User: I have a 65-residue minibinder against an arginase family protein from Candidatus Pacearchaeota, and I want to learn what makes it better or worse. Here are the two chains.
Target: MSIIFQQEGNFVVKELEKVRDLSSVSLRSDLEKEYLGDEKVFFIGDNDTDFLELYKKKFDKSFVIVFDSGALSVKRFVKAGYSRDSILAFGLRNLTLDDRQFLDSNKIKYHEIKNVEDIEFACDGLMEFINKQGSSAIISFNLSVVDPSFAPSLIESVPGGLSSRELIYFSKRLSLLKNVKAVILKGIDYEHDKTNKLITSKLGAMVIWEFLR
Starting binder: KDEEKWDDLMGFFYRRARREHGKRYPGRRLSDEEYEEEVKELIRENRHVFKNYGFSDEDVEEPLR

Modelled complex:
Amino acid sequence: MSIIFQQEGNFVVKELEKVRDLSSVSLRSDLEKEYLGDEKVFFIGDNDTDFLELYKKKFDKSFVIVFDSGALSVKRFVKAGYSRDSILAFGLRNLTLDDRQFLDSNKIKYHEIKNVEDIEFACDGLMEFINKQGSSAIISFNLSVVDPSFAPSLIESVPGGLSSRELIYFSKRLSLLKNVKAVILKGIDYEHDKTNKLITSKLGAMVIWEFLR
Amino acid sequence: KDEEKWDDLMGFFYRRARREHGKRYPGRRLSDEEYEEEVKELIRENRHVFKNYGFSDEDVEEPLR
């Protein structure tokens, strides 16, 4: 059984219900302080501090993949106490000098999207990073990693991002690994998305769908 | 056996073998026999990868034959 924690006002679960029977999925609005079992867990929302702390207590040795355009998600994981050498960020392209200094001084592994030539080999690298003996993995999807032409309702829109098909490819392959125990989905501007046919929320649902199959 | 997971895992090992050879010997092509042996060595070194895909120890032995 999977658990989805969702923050108020999102449309991702609604869109997911259109293409997937969720009767075997626990949908929750609040984080519970009770022990989390071995269920795969999802967090849909931008205020993920409490979730990161809860997951960290559950899995002391976790590897982290961050899909993002900037350093915000990495900073959240570092602040929550995740090991810096266990974080890999992918798709970055909106780095200020301060953000780059943060990543470099903390020795965070990151891939700027301009340096990615082959998505298949890039995905192999992400999978290899988290495919460690006796470990769990958490994957954070800030949809700002996607180009605004494919995901028009983003809190932060930066040109030169992934296509929606490329993000689905990463999701499909990463979902094959049993040690992926948690997935975060964030970055959607839901008020804008209401006026844009929920296209960005539909993409979010497609990402979550890959990890639920 | 889950064919999607198996195909992904085998593809990963074959691509990795090609990439590691290319770094070590730029421009040199592998024969089919050399390529298969490189893949077997990578599998031997990375048996834990099969478990993360949900495969058994018995499944690991199949490509090593």
How does the starting design sit on the target?

Reply: It uses two of its helices. On helix 1, E4 forms a salt bridge with target R213 and D8 forms one with target R173, while E4, K5 and D8 all rest against target L176. Further along, F12 lies against D124 and E128 of the target, and R15 pairs with E120 and D124, covers F121, and sits close to the like-charged R173. R16 pairs with E128, and R19 touches F121.

Helix 3 works mostly on target loops. H48 hydrogen-bonds to the backbone of N131, V49 touches N131, and N52 hydrogen-bonds to N131 and to the backbone of K132. The backbones of N52 and target K178 also bond to each other. Y53 covers L176 and L177. All of this, structures and binding effects alike, is model prediction and not experimental finding.

User: Take D8E/F12Y/R15Y/Y53V first. What happens when all four go in together?

Reply: This design is predicted to bind much worse, so the parent sequence stays as it was. No trustworthy placement emerges for any of the four new side chains. One likely contributor is R15Y, which removes a positive charge facing target E120 and D124, but with four swaps at once the blame can't be assigned.

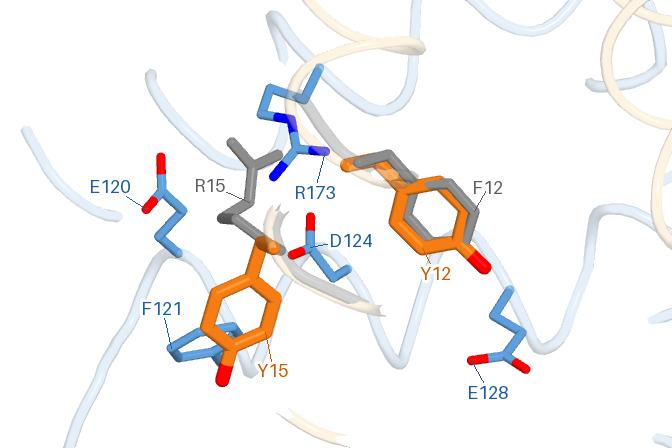
R15Y and F12Y laid onto the parent pose, with old side chains gray, new ones orange, and target residues E120, F121, D124, E128 and R173 blue. In every panel, a dashed line is a polar contact in that particular model; the text counts only contacts that most of the models share.

User: What about S56T, in the loop after helix 3?

Reply: It is predicted to strengthen binding, plainly, and becomes the new parent sequence. Yet neither the serine nor the threonine has a steady contact with the target. The changes are elsewhere: the backbone of V49 now hydrogen-bonds to target N131, while H48 loses its bond to that residue's backbone, and V49 and N52 lose their packing on it. That is more lost than gained, so the contacts don't explain the benefit.

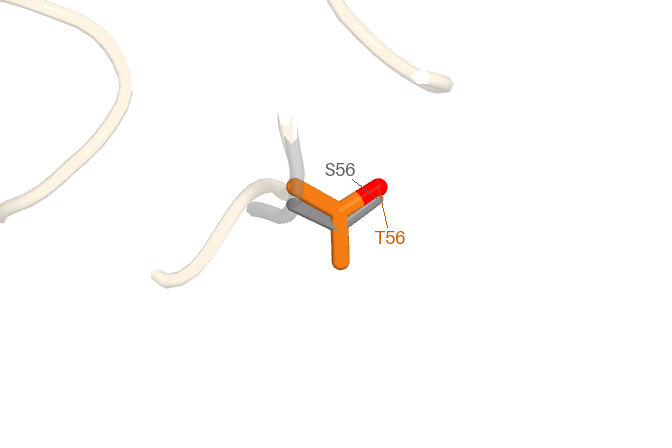
S56T, with no target residue close enough to be drawn.

User: Next is K51E, on helix 3. The lysine is only marginally near target Q133 and K178. Does reversing its charge matter?

Reply: Binding is predicted to stay about the same, and the swap is not carried forward. E51 does pick up a hydrogen bond to Q133, and the distant K1 gains one to the backbone of R213. Neither brings a visible payoff, which suggests that a new polar contact at the edge of an interface can be worth little.

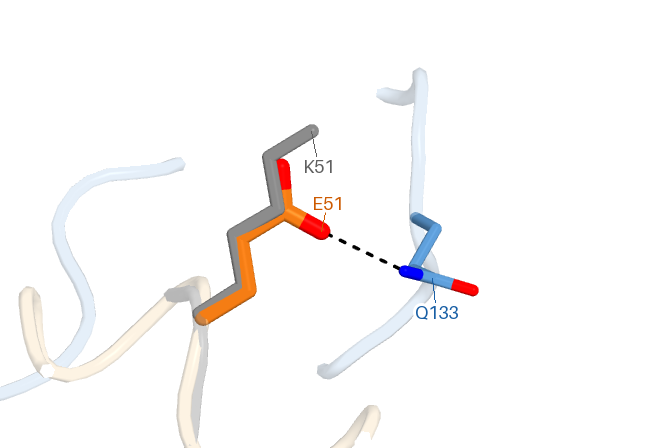
K51E beside target residue Q133.

User: And L30I, in a loop?

Reply: No real change is predicted, so the parent sequence keeps L30. Neither side chain reaches the target, and the two are similar in size and equally greasy, which probably makes the exchange easy to tolerate.

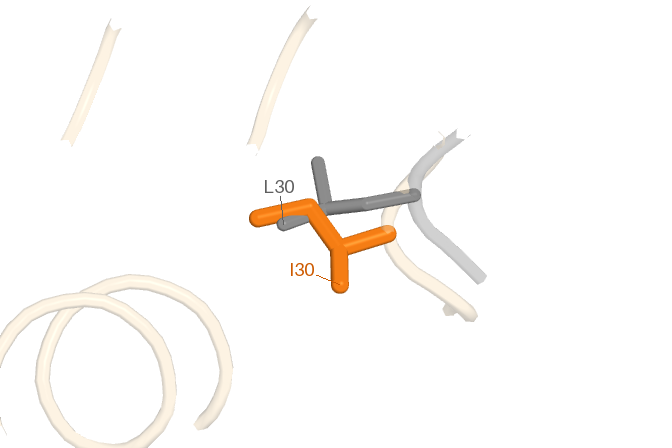
L30I, with no target residue close enough to be drawn.

User: Now N52S. It keeps a polar side chain on helix 3 but makes it shorter. Is that enough?

Reply: No, this design is predicted to bind far worse, and N52 stays. The serine still hydrogen-bonds to target N131, touches it, and keeps the backbone pairing with K178. What disappears is the side chain's bond to the backbone of K132 and its packing on N179. V49 also loses its backbone bond to N131, while F12 gains contact with E128. The likely reason is size: serine is too short to serve all the loop residues that asparagine reaches.

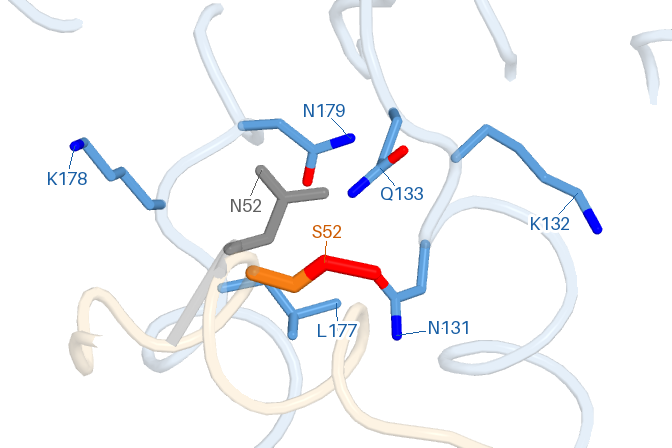
N52S among target residues N131, K132, Q133, L177, K178 and N179.

User: D8H is next, on helix 1, where the aspartate pairs with target R173. Can histidine replace it?

Reply: Not according to the prediction, which has binding much weaker; D8 is retained. H8 still lies against R173 and L176, and nearby F12 and Y53 even gain contacts, with E128 and M127. The salt bridge to R173, however, is gone. Histidine has no negative charge to offer an arginine, and that loss probably outweighs the extra packing.

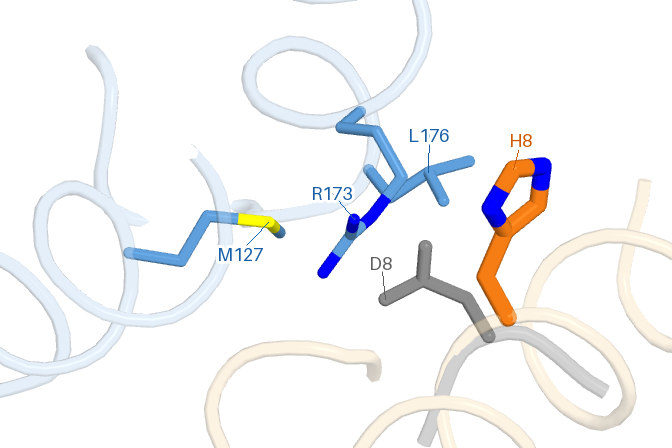
D8H facing target residues M127, R173 and L176.

User: Then K1M/F12Y/F50W/P63A, four swaps spread over the binder. Only position 12 touches the target in the parent sequence, where F12 packs on D124.

Reply: Together they are predicted to bind better, by a plain margin, and all four join the parent sequence. Y12 keeps the contact with D124, adds packing on E128 and forms a hydrogen bond to E128. Around it, R19 takes over the salt bridge to E128 that R16 had made, giving up its contact with F121. On helix 3, V49 and N52 pack on N131 again, though V49's backbone bond there is lost.

Tyrosine's hydroxyl offers a polar group that phenylalanine lacks, a plausible source of some of the gain. Still, M1, W50 and A63 came along without steady target contacts, and nothing here separates their effects from that of Y12.

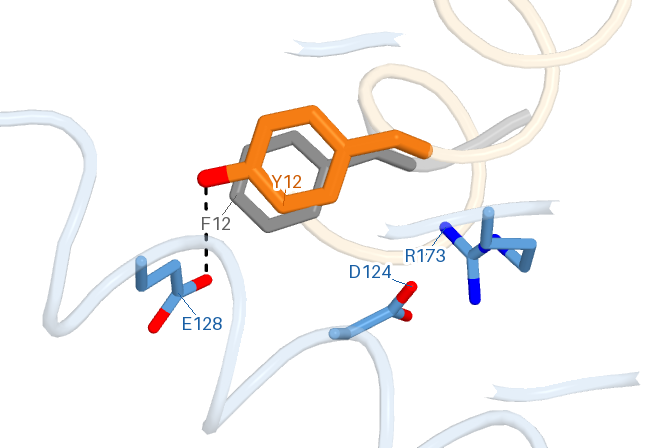
F12Y beside target residues D124, E128 and R173.

User: With that new background, how does K51E do?

Reply: It is again predicted to make no real difference, and K51 stays. This time both lysine and glutamate come only marginally near target K178, and the hydrogen bond to Q133 does not reappear. With so little contact either way, the charge at this position seems to matter little.

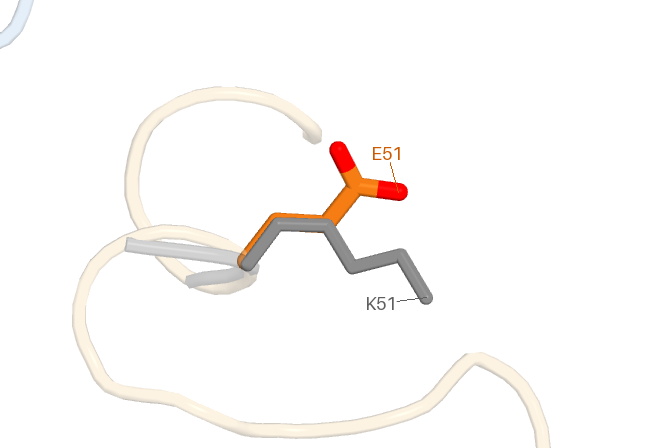
K51E, with no target residue close enough to be drawn.

User: What does F13L do, right next to Y12 on helix 1?

Reply: The design is predicted to bind about as well as before, so F13 is kept. Neither side chain has a steady contact with the target. Both are greasy, which may be all this position needs.

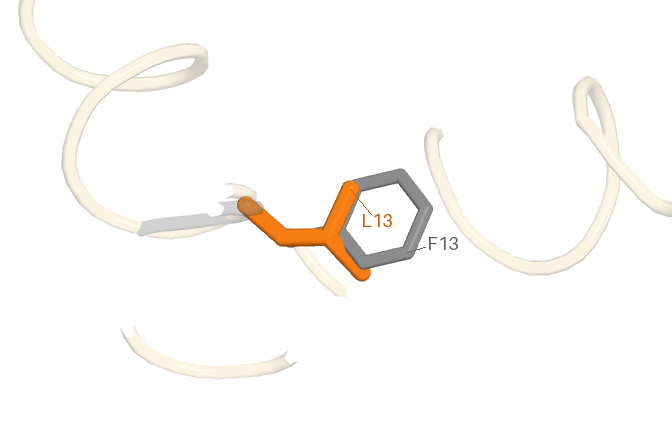
F13L, with no target residue close enough to be drawn.

User: Consider E4N/D8Q/R15M/G54N. Three charged residues on helix 1 become neutral, and the glycine in the loop after helix 3 becomes asparagine.

Reply: Binding is predicted to weaken greatly, and none of the four is kept. The parent's salt bridges from E4 to R213, from D8 to R173, and from R15 to E120 and D124 all depend on charges that these swaps remove. No reliable placement is found for the new side chains. Lost charge pairing is a reasonable inference for the group, though no single swap can be singled out.

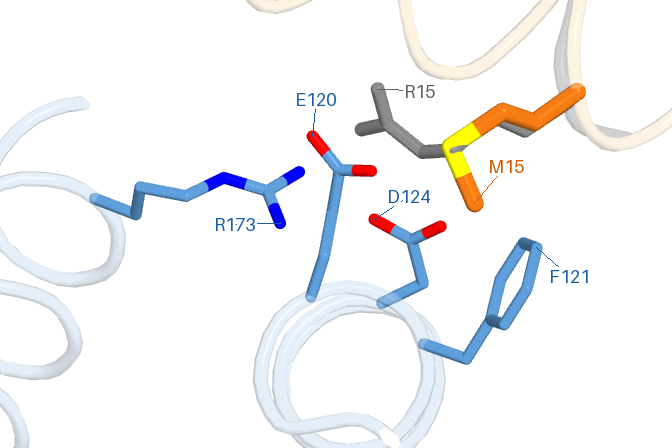
R15M laid onto the parent pose, near target residues E120, F121, D124 and R173.

User: How about E4Y/K5R/Y12F/Y53L?

Reply: That design is predicted to be far worse, so the parent sequence is unchanged. Y4 packs on K172 and L176 but cannot keep the salt bridge to R213. R5 still rests on L176. F12 touches D124 only, without the hydrogen bond or packing on E128, and L53 covers L176 but no longer L177. R19's salt bridge to E128 and V49's contact with N131 vanish too. Fewer charged and polar pairings probably hurt, but the four swaps can't be ranked.

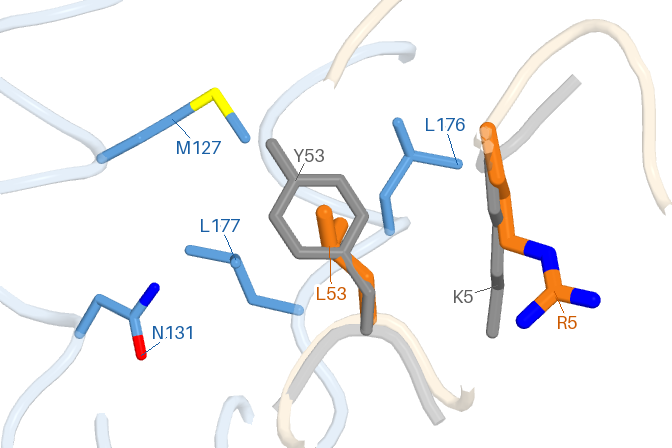
Y53L and K5R near target residues M127, N131, L176 and L177.

User: And E4S/V49E/N52D/Y53F, which changes three helix 3 positions along with E4?

Reply: Predicted binding is again much worse, and all four are dropped. In the parent sequence, N52 hydrogen-bonds to N131 and N179 and to the backbone of K178 and N179, V49 packs on N131, and E4 pairs with R213. None of the replacements gets a dependable position. E4S certainly removes a charge that R213 could use, but the individual shares remain unknown.

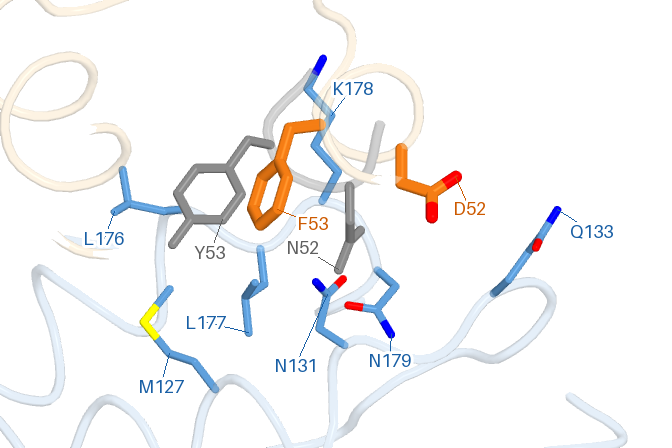
N52D and Y53F near target residues M127, N131, Q133, L176, L177, K178 and N179.

User: R15E on its own reverses the charge in the middle of helix 1. What then?

Reply: It is predicted to weaken binding severely, and R15 stays. The arginine's salt bridges to E120 and D124 are lost, along with its packing on E120 and F121. E15 makes only faint contact with F121 and D124. The natural inference is repulsion: a negative side chain now faces two negative target residues.

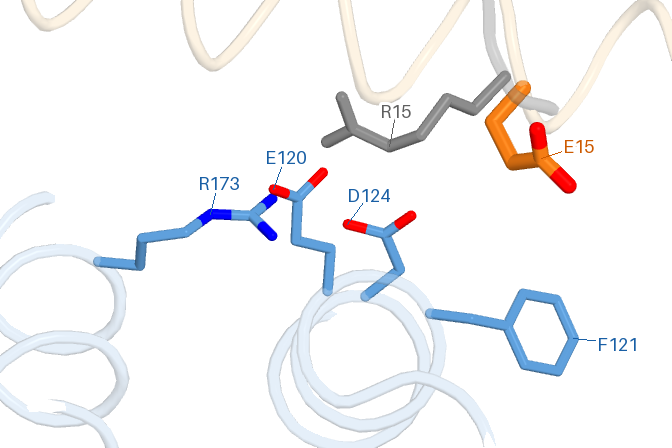
R15E facing target residues E120, F121, D124 and R173.

User: Does Y53F, alone this time, do any better or worse? It removes just a hydroxyl.

Reply: It is predicted to bind worse, a plain drop but not a collapse, so Y53 remains. F53 still covers L176 and L177 and even adds M127, while E4 loses its packing on L176. The parent tyrosine shows no hydrogen bond to the target, so the contacts don't clearly explain why losing the hydroxyl costs anything.

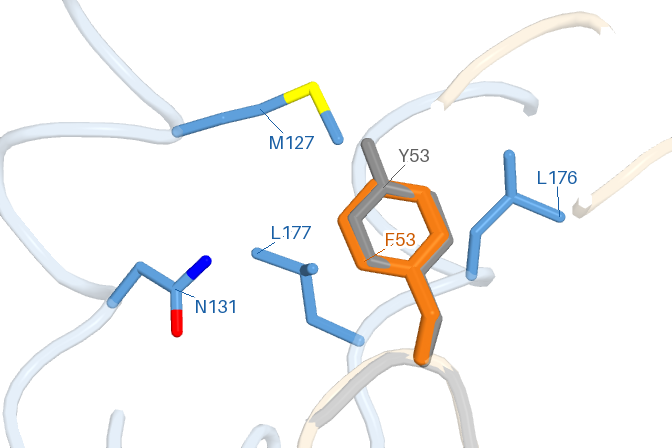
Y53F over target residues M127, N131, L176 and L177.

User: If a negative charge is one test of position 15, R15V is another. What does a small, greasy side chain do there?

Reply: It is also predicted to bind far worse, and R15 is kept once more. No convincing placement is found for V15. Valine is uncharged and much shorter than arginine, so it cannot pair with E120 and D124, which fits the poor result.

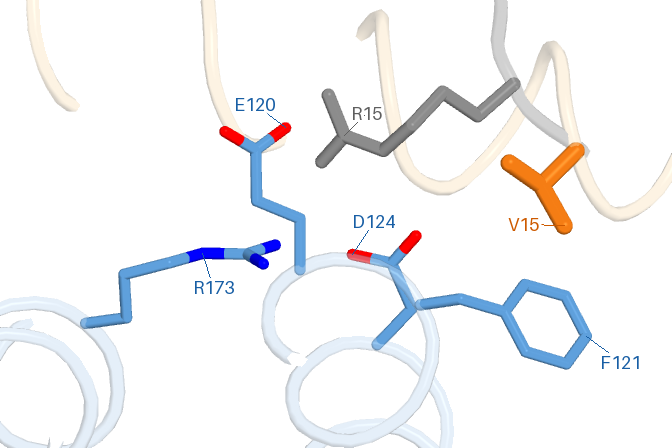
R15V near target residues E120, F121, D124 and R173.

User: K5M swaps a lysine that rests on target L176 for a greasy methionine. Does that suit the leucine?

Reply: Surprisingly not: the prediction is plainly worse binding, and K5 stays. M5 only grazes L176, and E4 loses its packing there as well, while N52 gains contact with L177. The weaker coverage of L176 may contribute, so a greasier side chain isn't automatically a better partner for a greasy residue.

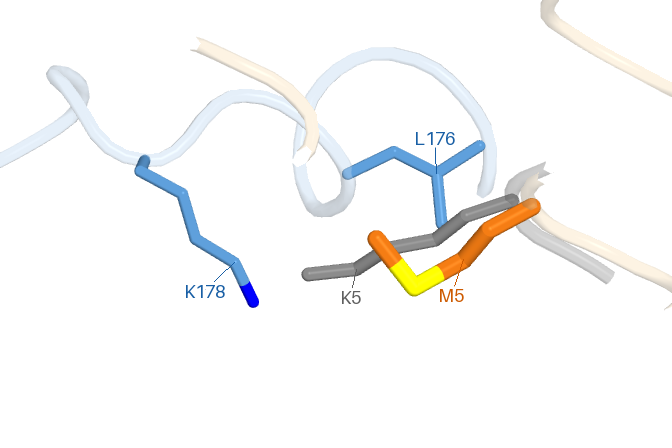
K5M near target residues L176 and K178.

User: Y12K puts a positive charge near target D124 and E128. Is that an improvement on the tyrosine?

Reply: No, it is predicted to bind much worse, and Y12 is retained. K12 still lies against D124 but loses both the packing and the hydrogen bond with E128. R19 drops its salt bridge to E128 and returns to F121, and N52 loses its bond to the backbone of K178. Positive charge alone evidently doesn't replace what the aromatic ring and hydroxyl provide here.

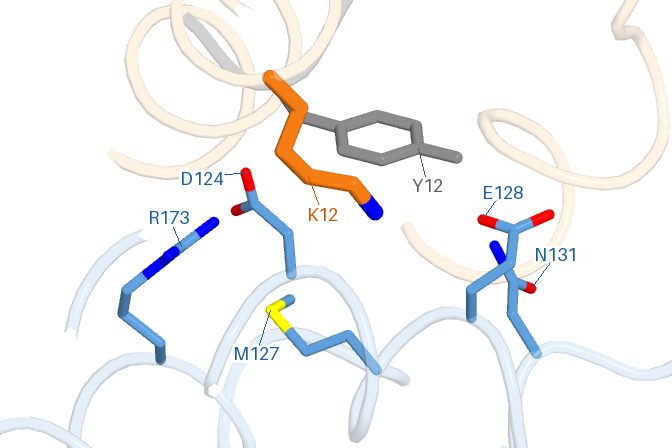
Y12K near target residues D124, M127, E128, N131 and R173.

User: And V60M, on helix 4?

Reply: Predicted binding is essentially unchanged, and V60 stays. Neither side chain has a steady target contact, and one greasy residue simply replaces another.

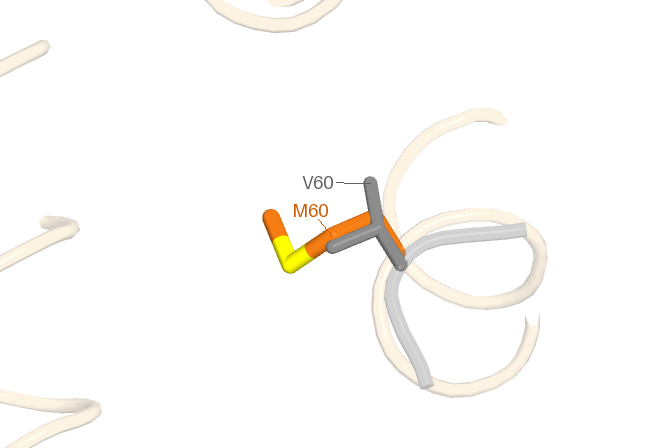
V60M, with no target residue close enough to be drawn.

User: So which sequence comes out best?

Reply: The one carrying S56T and K1M/F12Y/F50W/P63A, which is predicted to bind far better than the starting design.
Best design: MDEEKWDDLMGYFYRRARREHGKRYPGRRLSDEEYEEEVKELIRENRHVWKNYGFTDEDVEEALR

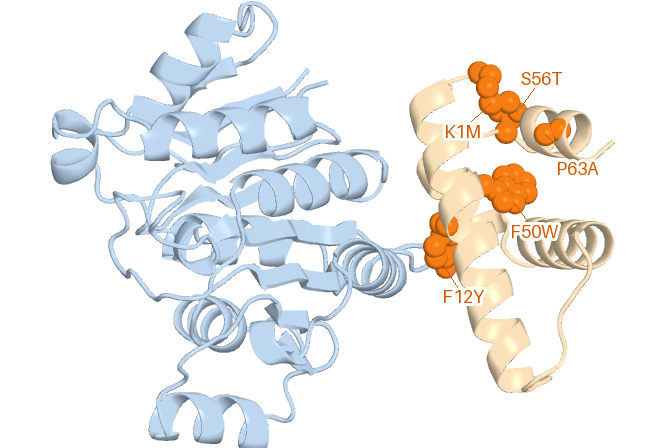
The whole complex, target pale blue and binder pale orange, with the side chains that differ from the start shown as orange spheres.

User: What does this target want from a binder, then?

Reply: On helix 1, the predictions favor matching charges. Position 15 needs a long positive side chain for E120 and D124; glutamate and valine each fail there alone. Position 8 needs a negative one for R173, since histidine fails even while keeping contact. E4 pairs with R213, but it was only changed alongside other residues, so its own weight is uncertain. At position 5, lysine is favored over methionine against L176.

Position 12 favors an aromatic residue. Tyrosine adds a hydrogen bond to E128 and arrived in a better design, though with companions; lysine is clearly unfavorable.

On helix 3, position 52 favors asparagine, long enough to hydrogen-bond across the loop residues N131, K178 and N179, and serine falls short. Position 53 favors tyrosine over L176 and L177, with phenylalanine a step down. V49 touches N131, but its importance was never isolated.

Avoid removing or reversing the charges at 8 and 15, and avoid trading N52 for something shorter. Away from the contacts, L30I, F13L and V60M change little, as does K51E at the edge. S56T is the reminder that a residue without target contacts can still matter, for reasons the contacts don't reveal.